Client: A leucine on a target helix sits amid the binder's hydrophobic side chains. The target is 5-formyltetrahydrofolate cyclo-ligase from Nitrososphaerota, and the design is a 64-residue minibinder.

Target sequence: MGRLGAGREQLRRLLLDRRDATSPDMLQIAGERIRRVLRGMPGFAGSARVGAYWSTGSEVPTRGIIQDIMSGGREVLLPRVEGDLIRFRRVTGMQDLEEGAFGIMEPRASCGTAEPDLVLVPAVGLAPDGSRLGYGRGYYDRYLAGSGAVSVALALEKQVISRIPAEPHDVGVSWIVTEEGARRARTL

Starting binder: MVELNFESFDEFKEFLELLTPFSGIKDKIPARVKIDGKTYKGYIVFPKKDEEDNKAYFEVEEVE

The predicted pose of the binder on its target:
């Protein structure tokens, strides 16, 4: 493997450390601003099935966003790790969730699968061209490669940098949403 | 404190060039940076987007 993989690992370490330094109060404030940005984003309100994630740590908080989607009568799907893939499954309440690998809440295997028409994607780093740095396991890259869903990366503004070195199977996102607003990614 | 590891100064310099910010947030992060087996303690500095010199850099405080 070339030095690009090592460079991405150092970038991931740095940007995670930077994200983790965000105080809980500031993270909550950013999360509330992102909720408002999403409500105004083209195509978000019209999506019938929204794939979200169950936020943990310093990730953009999603519980309020999930509640907004459900209160609007729309379906929420959450990812479950199944081997090297994620599969989105319907969630209607906390009774549908269980602790999965790494202590991350995920839908029970008994929950029915569905394909989202819009997916909210967590990010450690983002670039204006839609490049995204995740946790290094490739789950979302593999999912997005076979999906027609509109992809929306959620991150704190400070996680946006000028460029993320590409790897062969990277899949960029359609939209970048931070507490500063929504913008369409420029196509690679 | 984040710990970063590079094989050369050229590699570290290229890494810092990725960090040119797109936000108005100036910040600095304490870091231990190992380059070719030698450790430097200091801060990685993220300048503001619109500053005259808006490139990230490393402020060395000590060599370990």
């Amino acid at each position: 493997m070339g030095r690009l993989g090592a460079g991405r690992e150092q970038l991931r370490r740095l940007l995670l450390d930077r994200r983790d330094a965000t105080s809980p109060d500031m993270l909550q404030i950013a999360g509330e601003r992102i909720r408002r940005v999403l409500r105004g984003m083209p195509g978000f309100a019209g999506s019938a099935r929204v794939g979200a994630y169950w936020s943990t740590g310093s990730e953009v908080p999603t519980r309020g966003i999930i509640q907004d989607i459900m209160s609007g009568g729309r379906e929420v799907l959450l990812p479950r790790v199944e081997g090297d893939l994620i599969r989105f499954r319907r969630v209607t309440g906390m009774q549908d969730l269980e602790e999965g690998a790494f202590g991350i809440m995920e839908p029970r295997a008994s929950c029915g699968t569905a394909e989202p028409d819009l997916v909210l994607v967590p990010a450690v780093g983002l670039a204006p061209d839609g490049s995204r740095l995740g946790y290094g396991r490739g789950y979302y890259d593999r999912y997005l490669a076979g999906s027609g869903a509109v992809s929306v990366a959620l991150a704190l503004e400070k996680q946006v940098i000028s460029r993320i070195p590409a790897e062969p199977h990277d899949v960029g996102v359609s939209w970048i949403v931070t507490e500063e607003g929504a913008r369409r990614a420029r196509t690679l | 404190m984040v710990e970063l590891n590079f094989e050369s100064f050229d590699e570290f310099k290229e890494f810092l060039e990725l960090l040119t910010p797109f936000s108005g947030i100036k910040d600095k992060i304490p870091a231990r940076v190992k380059i070719d087996g030698k450790t430097y303690k200091g801060y990685i500095v993220f300048p503001k987007k619109d500053e005259e010199d808006n490139k990230a850099y490393f402020e060395v405080e000590e060599v370990e």

Consultant: That leucine is the target's Leu14. All structures and binding changes here are computed, not measured in a lab.

Client: Does Phe15 to Asn, in the binder's first helix, make it less effective?

Consultant: Yes, it is predicted to be less effective. Phe15 rests against the target's Gln10, Leu11 and Leu14, whereas Asn meets only Gly7. The binder's Leu19 gains contacts with target Leu11 and Leu15, but its Leu18 loses a backbone hydrogen bond to target Ser162. A small polar group probably covers these leucines poorly.

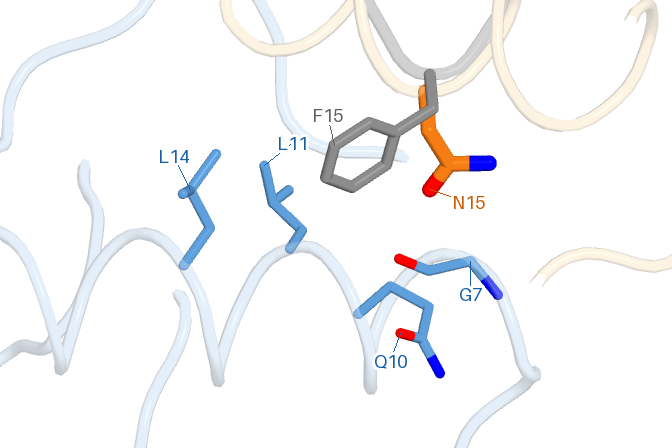
Phe15 to Asn, with the old side chain gray, the new one orange, and target Gly7, Gln10, Leu11 and Leu14 blue. Only one of the repeated predictions is pictured each time, with dashes for its possible hydrogen bonds; only those that persist from model to model count as bonds in the text.

Client: Would the Asn5 to Gln mutant bind better or worse than the starting design?

Consultant: Neither; it is predicted to be about the same. This first-strand position hydrogen-bonds to target Gln10 through its backbone, which either residue can do.

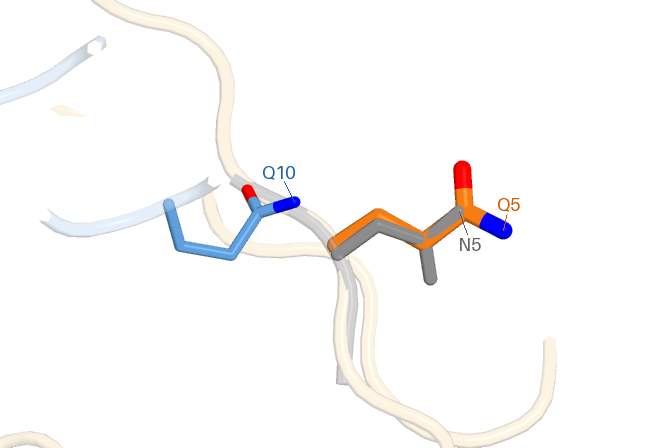
Asn5 to Gln, beside target Gln10.

Client: Good or bad for binding: Phe22 to Glu, in the binder's loop?

Consultant: Good, by prediction, and it becomes the best design so far. Phe lies against the target's Pro128, Ile161 and Ser162; Glu meets Pro128, Val160 and Ile161. Its carbon stem may fit this nonpolar patch while its charged tip stays in water.

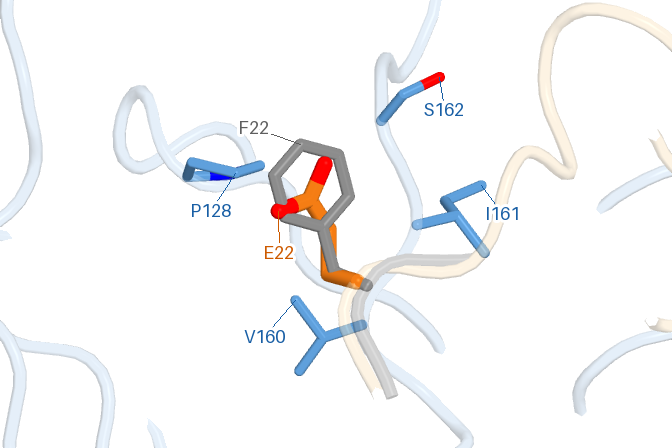
Phe22 to Glu, with target Pro128, Val160, Ile161 and Ser162.

Client: Suppose someone changes the binder's Phe6 to Tyr. Is that an upgrade?

Consultant: No, a predicted downgrade, so Phe stays. Either ring on this first strand touches target Gln10, and the contacts don't explain the loss.

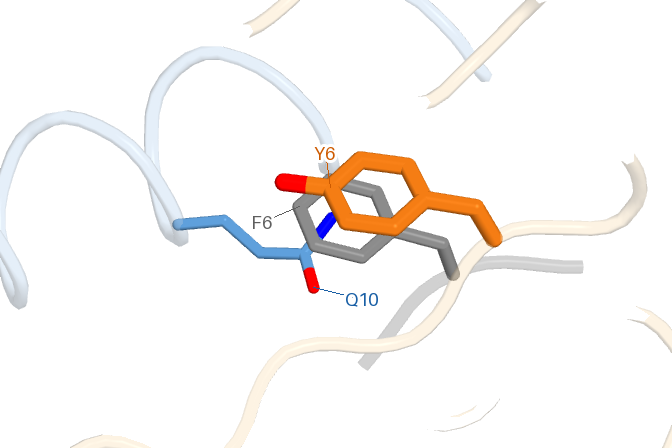
Phe6 to Tyr, beside target Gln10.

Client: Does Ile25 to Val, in the loop, make the binder less effective?

Consultant: No, it is modelled as equally effective, and the swap is not adopted. Ile touches the target's Glu157 and Lys158. The shorter Val keeps Lys158, gives up Glu157 and gains a backbone hydrogen bond to target Arg18, perhaps an even trade.

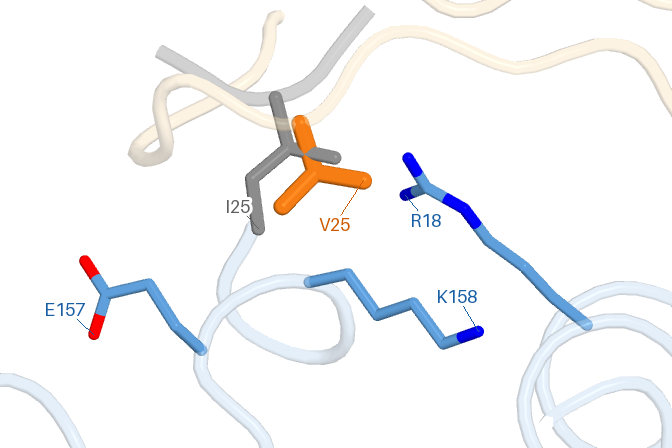
Ile25 to Val, with target Arg18, Glu157 and Lys158.

Client: Would the Ile29 to Val mutant bind better or worse than the best design so far?

Consultant: About the same, by prediction, so Ile remains. From the binder's second strand, both reach target Leu14 and Arg18, suggesting that Ile's extra carbon is dispensable.

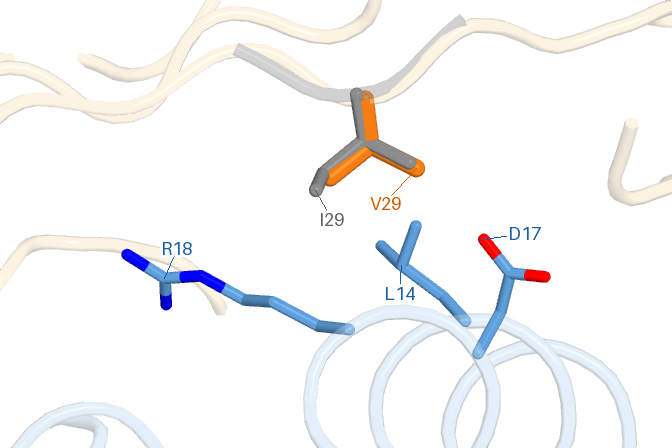
Ile29 to Val, with target Leu14, Asp17 and Arg18.

Client: Is Phe9 to Leu, in the binder's first helix, good or bad?

Consultant: Neither, as computed, and Phe is retained. Neither side chain makes lasting contact with the target, which probably accounts for the indifference.

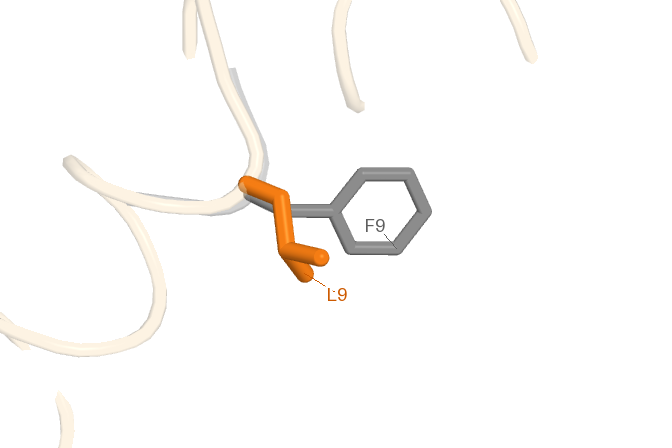
Phe9 to Leu, with no target residue near enough to draw.

Client: Would swapping the binder's Phe15 to Tyr be an upgrade?

Consultant: No, a large predicted downgrade. Tyr keeps the contacts with target Gln10, Leu11 and Leu14, and even hydrogen-bonds to Gln10's backbone. The binder's Val2 also trades packing against target Asp17 for a backbone hydrogen bond. Burying a hydroxyl near the leucines may cost more than those bonds repay.

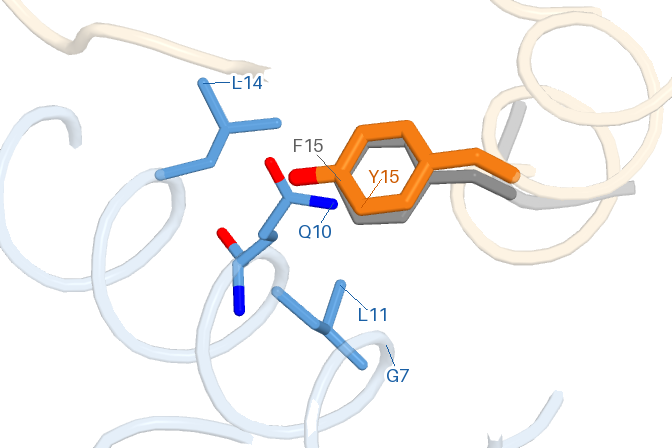
Phe15 to Tyr, with target Gly7, Gln10, Leu11 and Leu14.

Client: Does Ile29 to Gln weaken the binder?

Consultant: No, predicted binding holds level, and Ile stays. Gln still lies against target Leu14 and Arg18, adding hydrogen bonds to Leu14's backbone and to Asp17. Losses elsewhere may offset these: the binder's Glu3 drops its backbone bond to target Arg13, and its Phe46 parts from Leu14.

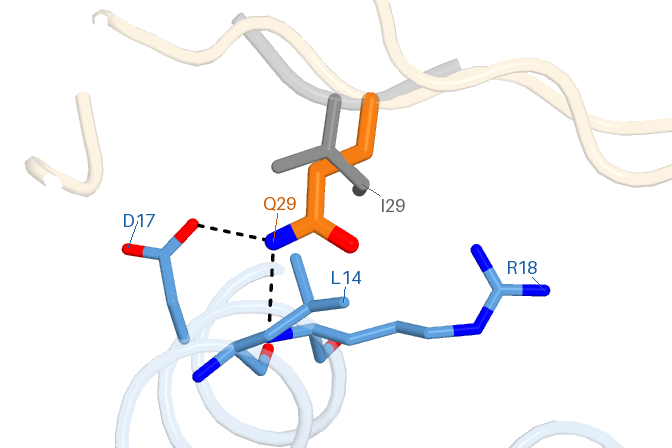
Ile29 to Gln, with target Leu14, Asp17 and Arg18.

Client: Would the binder do better or worse with Glu3 to Asp, in its first strand?

Consultant: Neither, the prediction says, so Glu remains. Both hydrogen-bond to target Arg13 through the backbone, where side-chain length should matter little.

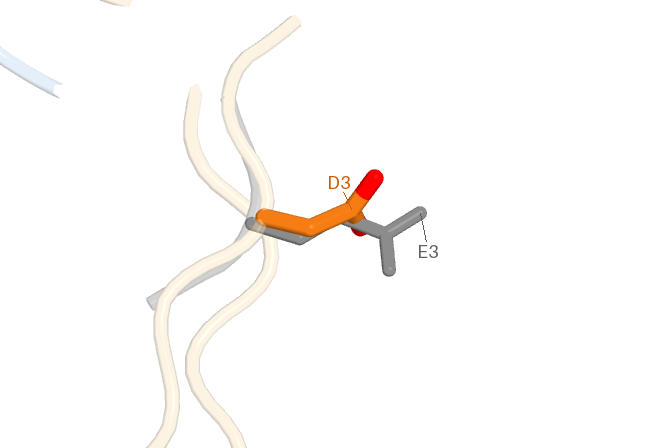
Glu3 to Asp, with no target residue close enough to show.

Client: Good or bad for binding: Asp27 to Leu, on the binder's second strand?

Consultant: Very bad, by prediction. Asp forms a salt bridge with target Arg18, while uncharged Leu only grazes it. The binder's Ser23 also loses touch with target Glu157, and its Phe46 with target Leu14. The charge pair may help seat this whole region.

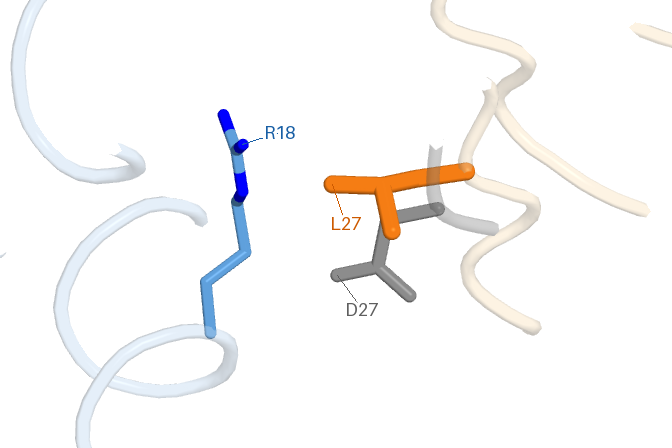
Asp27 to Leu, beside target Arg18.

Client: Suppose the binder's loop takes Gly24 to Asn. An upgrade?

Consultant: Yes, a predicted upgrade, carried forward alongside Glu22. Neither Gly nor Asn holds a contact with the target, but neighbouring Ile25 gains a backbone hydrogen bond to target Arg18. Replacing flexible glycine may settle the loop into a useful shape.

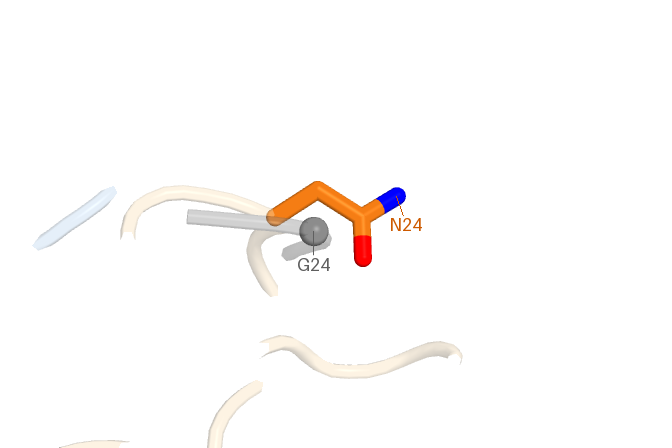
Gly24 to Asn, with no target residue near enough to draw.

Client: With Asn24 in place, does Ile25 to Val make the binder less effective?

Consultant: No, it is predicted to be more effective, and it joins the best design so far. Both residues touch target Lys158 and bond through their backbone to target Arg18, so the contacts leave the gain unexplained. Since the same swap is neutral beside Gly24, its value seems to depend on its neighbour.

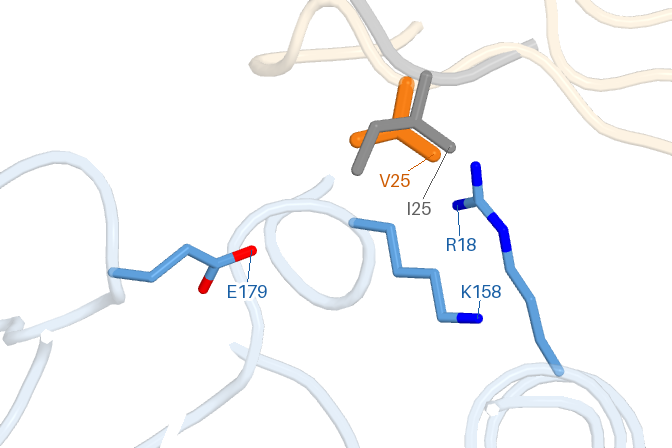
Ile25 to Val, with target Arg18, Lys158 and Glu179.

Client: Would Phe46 to Leu, on the binder's fourth strand, bind better or worse than that design?

Consultant: Worse, as modelled. Phe spans target Leu14 and Arg18, while Leu reaches only Arg18. The binder's Val2 also exchanges its backbone bond to target Asp17 for simple packing. Leu is hydrophobic too, but probably lacks the ring's breadth.

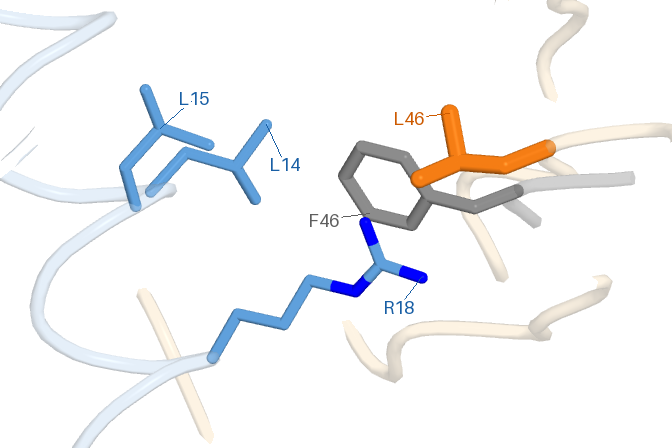
Phe46 to Leu, with target Leu14, Leu15 and Arg18.

Client: Is Ser23 to Val, in the binder's loop, good or bad?

Consultant: Bad for predicted binding. Val keeps Ser's contact with target Glu157 and adds Val160. However, the binder's Val2, Leu18 and Glu22 lose backbone hydrogen bonds to the target's Asp17, Ser162 and Val160, respectively. The branched side chain may push the backbones out of alignment.

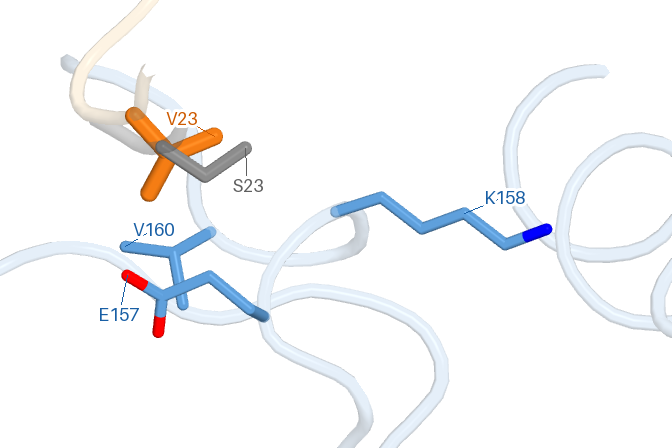
Ser23 to Val, with target Glu157, Lys158 and Val160.

Client: Suppose someone swaps the binder's Phe46 to Asn. Is that an upgrade?

Consultant: No, a steep predicted downgrade. Where Phe covers target Leu14 and Arg18, Asn merely brushes Arg18. Backbone bonds also vanish from the binder's Val2, Glu22 and Val25 to the target's Asp17, Val160 and Arg18, respectively. Leu's milder loss suggests that both size and nonpolar surface matter here.

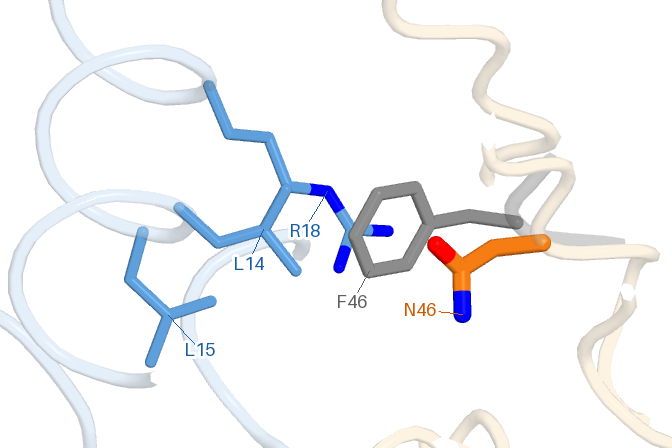
Phe46 to Asn, with target Leu14, Leu15 and Arg18.

Client: Does Phe15 to Trp leave the binder less effective?

Consultant: No, it is expected to be equally effective, so Phe stays. Trp still covers target Gln10, Leu11 and Leu14, and also reaches Gly7, hydrogen-bonding to its backbone. The binder's Leu19 gains contact with Leu11, while its Asp27 loses packing against target Arg18. Trp's ring nitrogen may be better placed than Tyr's hydroxyl.

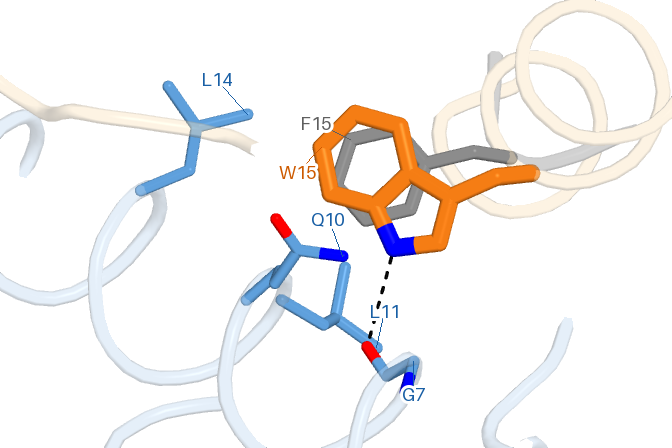
Phe15 to Trp, with target Gly7, Gln10, Leu11 and Leu14.

Client: Would the Asn5 to Asp mutant bind better or worse than the best design so far?

Consultant: Neither; predicted binding is about the same, and Asn remains. The backbone bond to target Gln10 persists. A salt bridge appears between binder Glu14 and target Arg3, with no evident benefit.

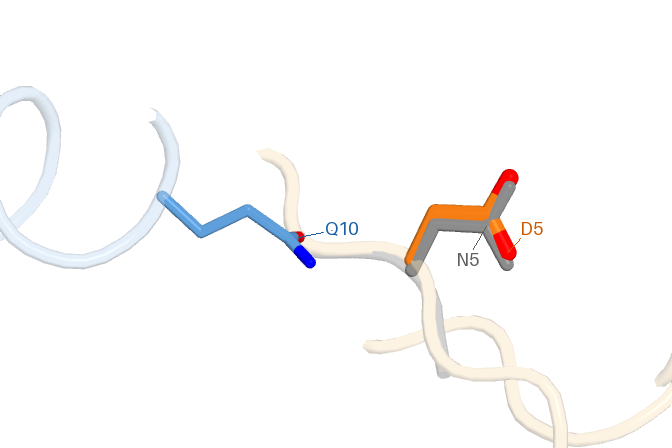
Asn5 to Asp, beside target Gln10.

Client: Which design comes out best overall?

Consultant: The one combining Phe22 to Glu, Gly24 to Asn and Ile25 to Val. It is predicted to bind far better than the start, with a confidently modelled interface.

Final binder: MVELNFESFDEFKEFLELLTPESNVKDKIPARVKIDGKTYKGYIVFPKKDEEDNKAYFEVEEVE

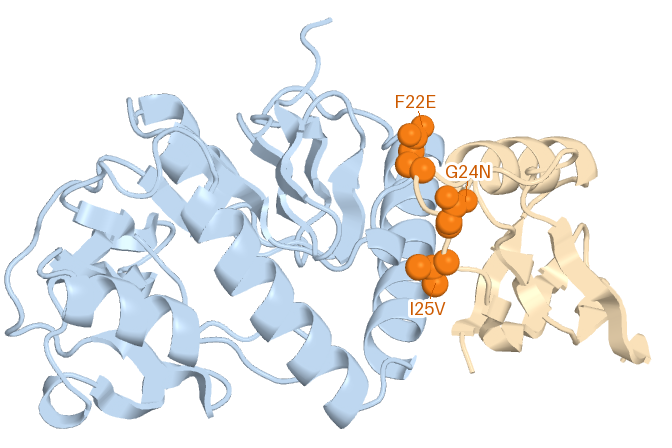
The final complex, with the target pale blue, the binder pale orange and the changed side chains as orange spheres.

Client: What does this target want from a binder?

Consultant: The predictions favor broad nonpolar cover on the target helix around Leu11 and Leu14: Phe or Trp at binder position 15 and Phe at 46, with Leu19, Ile29 and Ile44 alongside. They also favor Phe6 against target Gln10, and acidic Asp27 opposite target Arg18.

The gains all lie in the binder's loop, where Glu22, a small Ser23, and Asn24 paired with Val25 are preferred. Backbone hydrogen bonds link binder Leu18 and Thr20 to target Ser162, Glu22 to target Val160, and Val25 to target Arg18. Binder positions 3, 5, 9 and 29 tolerate the swaps tried.

The predictions argue against Tyr at binder positions 6 or 15, Asn at 15 or 46, Leu at 27 or 46, and Val at 23, even where such a swap adds a contact.